# Minibinder mutations against a DUF6980 domain-containing protein

Target, a DUF6980 domain-containing protein: MNCEQFKRSYNKFDGAANVIHWKDIETPEYASYSDHMQDCHACRDWFQTEQVKDWKIDASAYPCIHMAYHANYRCASHQDAWECPSSLIVYVDQYDEYGIPIRDGGTSYWKIDCCPWCGNALPQSKRELWLQKLRALGHDPMNHYDKIPAEYKSAKWYKDNHFPDLRLV

Starting minibinder: MSREEIKREIQKRLNREKRKFSKLLKLYAENSKNQSEEERKEIIELIEKTEKIIIKLIEELAAV

Here is the predicted structure of the unmutated complex.
Amino acid sequence: MNCEQFKRSYNKFDGAANVIHWKDIETPEYASYSDHMQDCHACRDWFQTEQVKDWKIDASAYPCIHMAYHANYRCASHQDAWECPSSLIVYVDQYDEYGIPIRDGGTSYWKIDCCPWCGNALPQSKRELWLQKLRALGHDPMNHYDKIPAEYKSAKWYKDNHFPDLRLV
Amino acid sequence: MSREEIKREIQKRLNREKRKFSKLLKLYAENSKNQSEEERKEIIELIEKTEKIIIKLIEELAAV
Repeated sequence: MNCEQFKRSYNKFDGAANVIHWKDIETPEYASYSDHMQDCHACRDWFQTEQVKDWKIDASAYPCIHMAYHANYRCASHQDAWECPSSLIVYVDQYDEYGIPIRDGGTSYWKIDCCPWCGNALPQSKRELWLQKLRALGHDPMNHYDKIPAEYKSAKWYKDNHFPDLRLV
Repeated sequence: MSREEIKREIQKRLNREKRKFSKLLKLYAENSKNQSEEERKEIIELIEKTEKIIIKLIEELAAV
């Protein structure tokens, strides 16, 4: 399957207006389509762009298309990225950082500084600034997290209105 | 084929089956109102078959 055939097959298999029968997934065409997506990084990125559009997410609000796609990906059974085993990236808005989830049953993750797919720089974590500001306000978040102001439990404490709303998907 | 080529081919097949599995789960969940009981059984059987193939491929990959 070439790139032109892949984009035509996308309209059939994953397009927003598609009417696919489940038996179509058992075809050599679908197998070739799936293989091309793995083999061609340009078509993978094109696919992610089309999916993010269908989710009505503004991709320009993200460091790259890979973060826009993966941070907003949800499987059919889960609305929460921490509960979805297929989610490869989490965005932690409280500290403005991206991570790779550690599937240990909790919310552990490895913070990343660059996109694993394209190498684009990700935001510098605001975790140290978060801690400094809370201590300046007389809080002890390491020992009394439950008592910190509510705006410090989300992006609200640093929000400049330029960050994406990840709740939309 | 080299050991690395064998692993790459198994991983490619595994990724294909995982994508198929995710798509089938999505179609089952989104179209449940419009599916007959017979169709729902057929989709579940295919989901289970795909899951067994995935497990087998994971074992094959580990054995390389």

All structures and effects on binding were computed with a model, and none was measured.

## Binder helix 1 and the surface around target Trp22

The starting binder served as the template, and the first design changed its Ser22 to Arg, Lys23 to Val and Glu42 to Lys. Ser22 had grazed target Tyr73, and Glu42 had rested on target Trp22. Lys23 had touched target Ile25, hydrogen-bonded to the Phe13 backbone and formed a salt bridge with Asp14. Predicted affinity held steady. Val23 kept only the Ile25 contact, but new salt bridges, from binder Arg19 to target Asp14 and binder Lys49 to target Glu26, may have compensated.

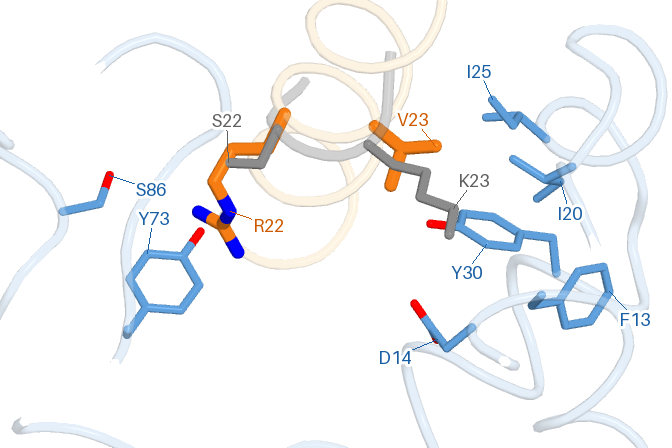
Lys23 to Val and Ser22 to Arg near target Phe13, Asp14, Ile25 and Tyr73, with old side chains gray, new ones orange and target residues blue. Each close-up shows one of several predicted models, with close polar atoms joined by dashes; the text goes by what most predictions agree on, which may be fewer bonds.

Binder Arg19 to Ile was paired with Leu27 to Tyr. The arginine had hydrogen-bonded to target Ser34 and touched Met37, while the leucine had nestled among target Ile20, Trp22 and Ile25. Computed binding went down, and the binder could not be placed reliably. Tyrosine may have been too bulky for that hydrophobic site, though either mutation could have been responsible.

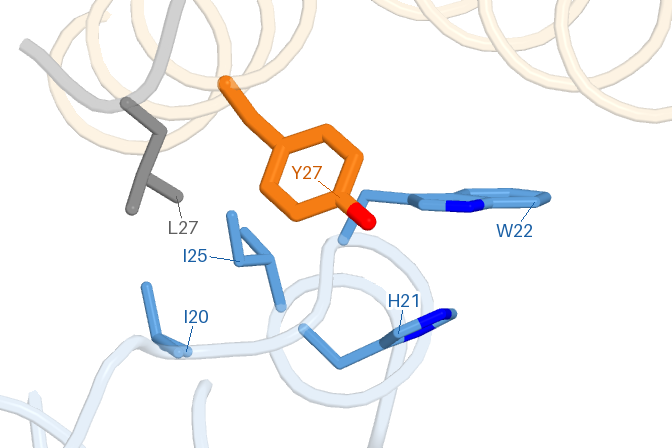
Leu27 to Tyr, with target Ile20, His21, Trp22 and Ile25.

Binder Leu25, which only brushed target Ala76, was changed to Val. The prediction hardly moved. Valine brushed target Ser77 instead, suggesting a peripheral position with little to lose.

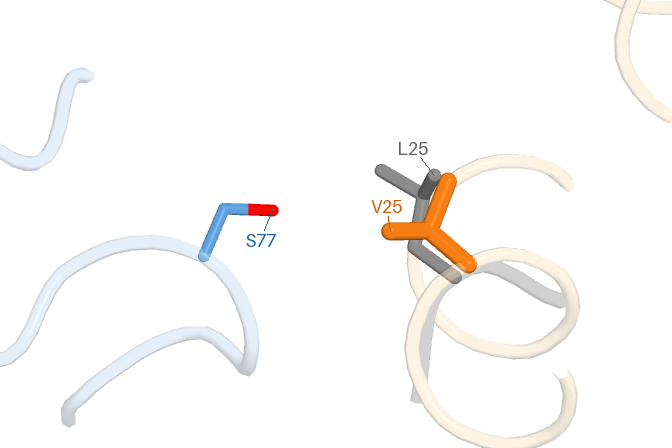
Leu25 to Val beside target Ser77.

Next came Leu24 to Met, at a binder position lying against target Ile25. This was expected neither to help nor to hurt. Methionine kept the contact and also reached target Glu26, so either nonpolar side chain seemed adequate.

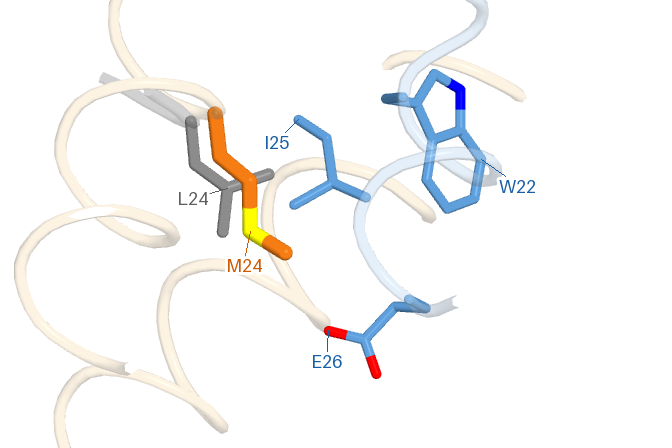
Leu24 to Met, with target Trp22, Ile25 and Glu26.

Another design combined binder Lys26 to Gln, at the fringe of target Ala76, with Glu42 to Leu, against target Trp22. Computed binding stayed level. Both new residues kept their predecessors' contacts, and a more hydrophobic neighbor for the tryptophan brought no evident benefit.

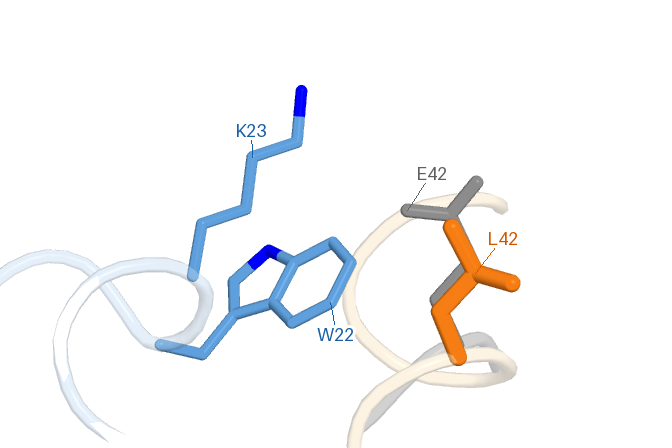
Glu42 to Leu near target Trp22 and Lys23.

Binder Arg19 to Glu reversed the charge next to target Ser34 and Met37. Predicted affinity was essentially unchanged. Glutamate merely skimmed target Tyr30, while binder Arg16 gained contact with Ser34 and binder Lys23 with Tyr30. Arginine's own contacts were apparently dispensable.

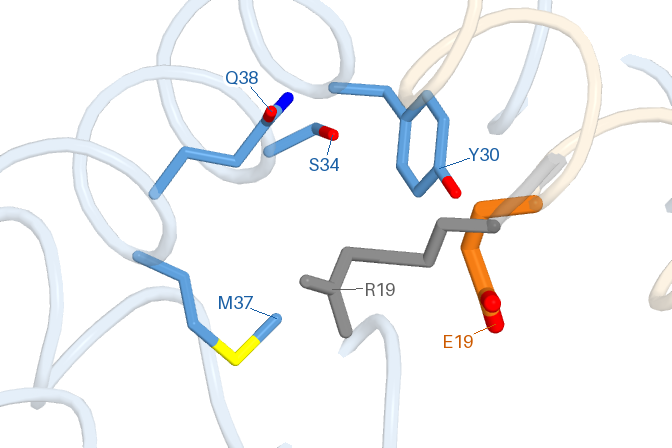
Arg19 to Glu, with target Tyr30, Ser34, Met37 and Gln38.

Binder Leu25 to Met, Lys26 to Ile and Glu42 to Ile were then made together. The first two positions had lightly touched target Ala76, and the third had leaned on Trp22. The model saw no real difference, and the starting binder remained the template. Ile26 settled against Ala76 and Ile42 stayed on Trp22, but binder Leu27 slipped away from target Ile20 and Ile25, perhaps offsetting any gain.

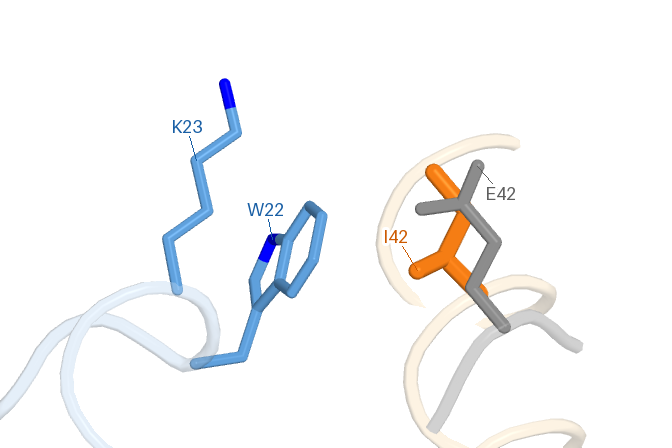
Glu42 to Ile near target Trp22 and Lys23.

## Target Trp22 and the acidic side chains

In binder helix 2, Ile43, another neighbor of target Trp22, was changed to His. Predicted affinity rose sharply, and this design became the template. Histidine still lay against Trp22, while binder Glu42 gained a salt bridge with target Lys23 and binder Arg19 fitted against Ser34. An imidazole ring may suit the tryptophan's indole better than a branched aliphatic chain does, although the contacts did not fully explain so large an effect.

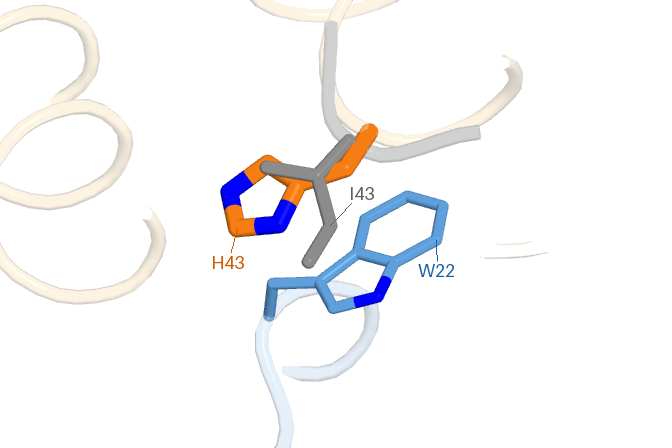
Ile43 to His beside target Trp22.

Binder Leu25 to Tyr placed a large ring at a position that had just reached target Ala76. Computed binding was about the same. Tyrosine only grazed target Ala76 and Ser77, so its extra bulk probably buried little surface.

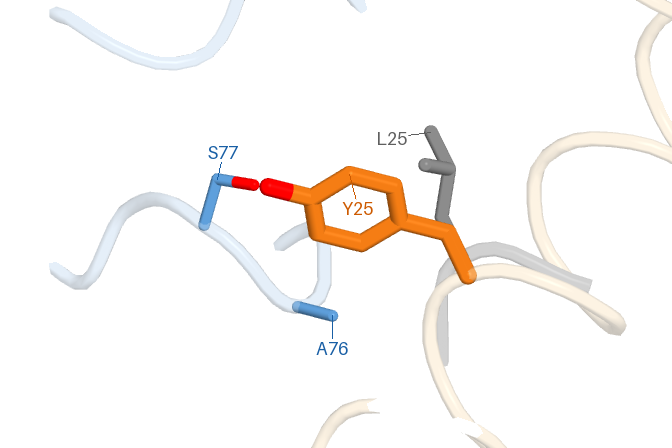
Leu25 to Tyr, with target Ala76 and Ser77.

Binder Lys12 was changed to Arg. The lysine had lain along target Asp35, with a backbone hydrogen bond to Gln38 and a salt bridge to target Asp39. No appreciable change in affinity was predicted. Arginine gave up the Asp35 contact but kept both polar interactions, suggesting that either positive side chain suited this acidic patch.

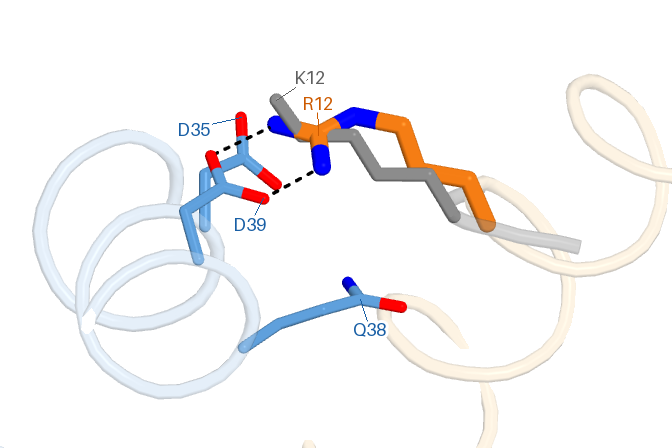
Lys12 to Arg, with target Asp35, Gln38 and Asp39.

Binder Leu27 to Ala shortened the side chain sitting among target Ile20, Trp22 and Ile25. The mutation was expected to hurt. Alanine scarcely reached Trp22, and binder Lys23 lost its contact with Ile25. Leucine had probably filled a hydrophobic hollow that a methyl group left open.

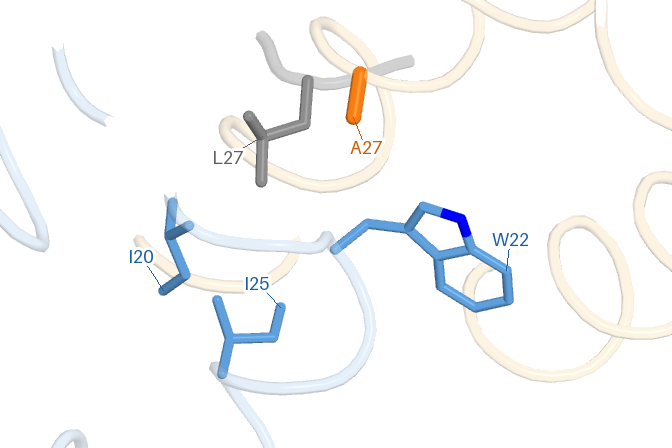
Leu27 to Ala, with target Ile20, Trp22 and Ile25.

One design reversed two binder charges, Lys20 to Glu and Glu39 to Arg. Lys20 had touched target Ile25 and formed a salt bridge with target Glu26, whereas Glu39 had only skirted Trp22. Computed binding dropped steeply, leaving no dependable model of the complex. Repulsion between the new glutamate and target Glu26 was a plausible cause, but Arg39 may also have contributed.

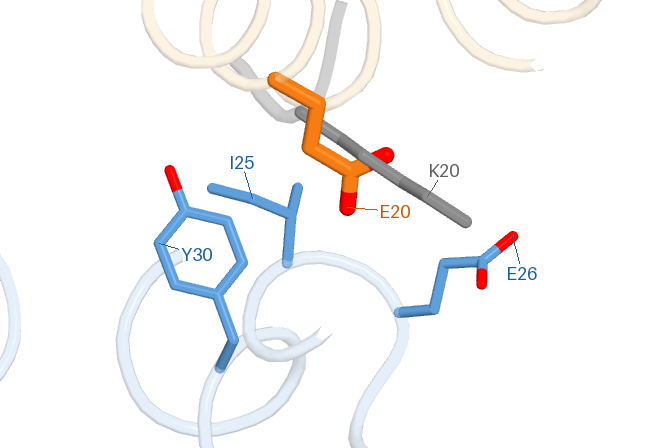
Lys20 to Glu, with target Ile25, Glu26 and Tyr30.

## The target's Tyr30 helix, His21 and the Ala76 loop

Binder Arg19 to Met was combined with Glu39 to Asp. In the template, Arg19 had rested on target Ser34 and Met37, and Glu39 had made glancing contact with Trp22. Computed binding went up, so both mutations joined His43 in a new template. Met19 spread across target Tyr30, Tyr33, Ser34 and Met37, a largely nonpolar surface likely to suit a flexible, uncharged chain. The shorter Asp39 tucked against target Trp22 and hydrogen-bonded to it and to His21. Neither mutation was tested alone, so the credit could not be divided.

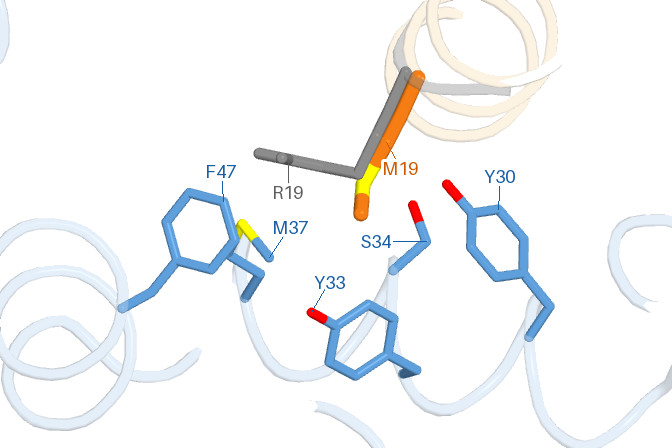
Arg19 to Met, with target Tyr30, Tyr33, Ser34, Met37 and Phe47.

Binder Ile53, a helix 2 residue with no lasting target contact, was changed to Thr. Predicted affinity stayed where it was. Threonine also remained clear of the target, which probably accounted for the lack of effect.

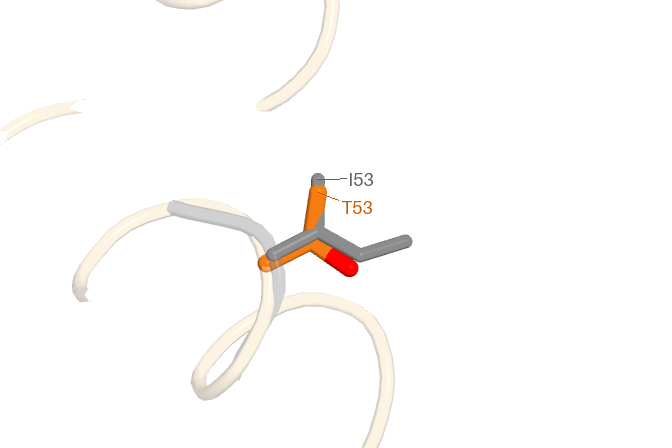
Ile53 to Thr, with no target residue close enough to be drawn.

Binder Lys26 to Glu switched the charge at the edge of target Ala76. The computed effect on binding was negligible. The glutamate came near the like-charged target Asp14, but this outlying position may have been exposed enough for solvent to soften the repulsion.

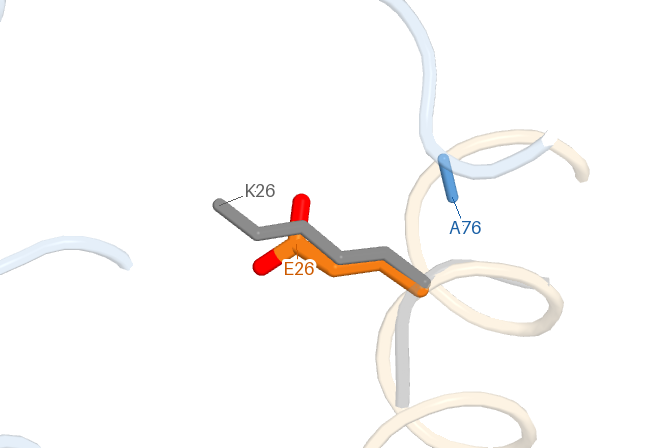
Lys26 to Glu beside target Ala76.

Binder Lys12 to Thr was tried with Asp39 to Trp. Lys12 had engaged target Asp35, Gln38 and Asp39, while the binder's own Asp39 had hydrogen-bonded to target His21 and Trp22. Predicted affinity fell heavily, and the binder's position became uncertain. Threonine could not form the salt bridge, and tryptophan replaced a compact hydrogen-bond acceptor with a bulky ring. Either change might have caused the fall.

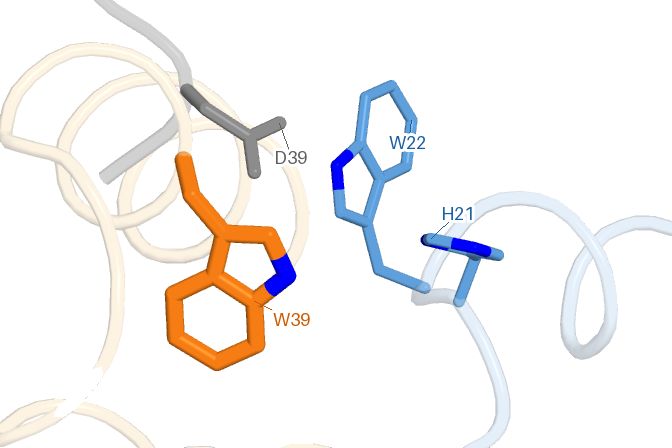
Asp39 to Trp, with target His21 and Trp22.

A further design changed binder Ser22 to Asp, Ala29 to Ile and Ile55 to Asn. Ser22 had brushed target Tyr73, and the other two had made no consistent target contact. Together the mutations were expected to help, and all three were kept. Asp22 hydrogen-bonded to the backbone of target Ala76, and binder Ile29, Leu25 and Lys26 closed against that same residue, while Asn55 stayed off the interface. A firmer hold on this loop was the likely reason, though no single mutation could be credited.

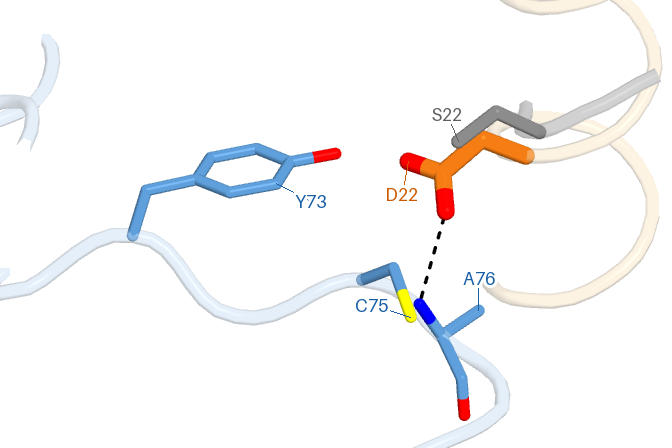
Ser22 to Asp, with target Tyr73, Cys75 and Ala76.

## The interface as a whole

That design was the best overall, with a confidently modelled interface and predicted binding far above that of the starting binder. It carried Arg19 to Met, Ser22 to Asp, Ala29 to Ile, Glu39 to Asp, Ile43 to His and Ile55 to Asn.

Final sequence: MSREEIKREIQKRLNREKMKFDKLLKLYIENSKNQSEEDRKEHIELIEKTEKIINKLIEELAAV

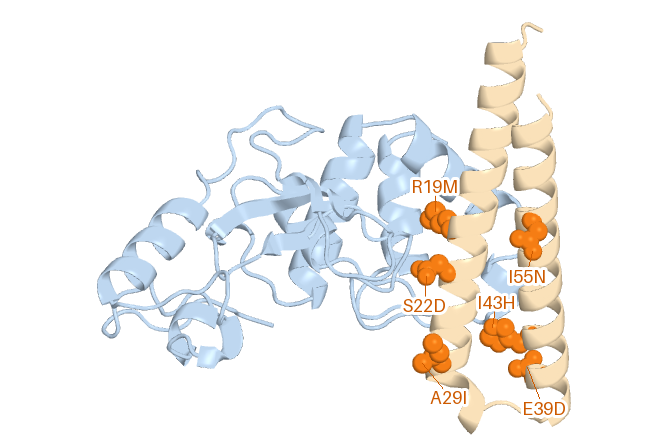
The whole final complex, with the target pale blue, the binder pale orange and side chains that differ from the start as orange spheres.

The predictions favored a binder that surrounded target Trp22. Histidine at binder position 43 gave the only large gain traceable to one mutation, and Leu27 supplied hydrophobic bulk against target Ile20, Trp22 and Ile25. A short, hydrogen-bonding Asp at binder position 39 was favored together with a nonpolar Met19 on the target's Tyr30 helix. Binder Asp22 and Ile29, introduced alongside Asn55, extended the interface onto the Ala76 loop.

Positive side chains at binder positions 12 (Lys or Arg) and 20 (Lys) complemented target Asp39 and Glu26. Binder positions 24, 25, 26, 42 and 53 tolerated the substitutions tried, with no predicted gain.

The predictions argued most directly against shrinking binder Leu27 to Ala. On the evidence of paired mutations only, they also disfavored Tyr27 with Ile19, Glu20 with Arg39, and Thr12 with Trp39, which suggested preserving the binder's two lysine salt bridges at positions 12 and 20 and avoiding oversized side chains at 27 and 39.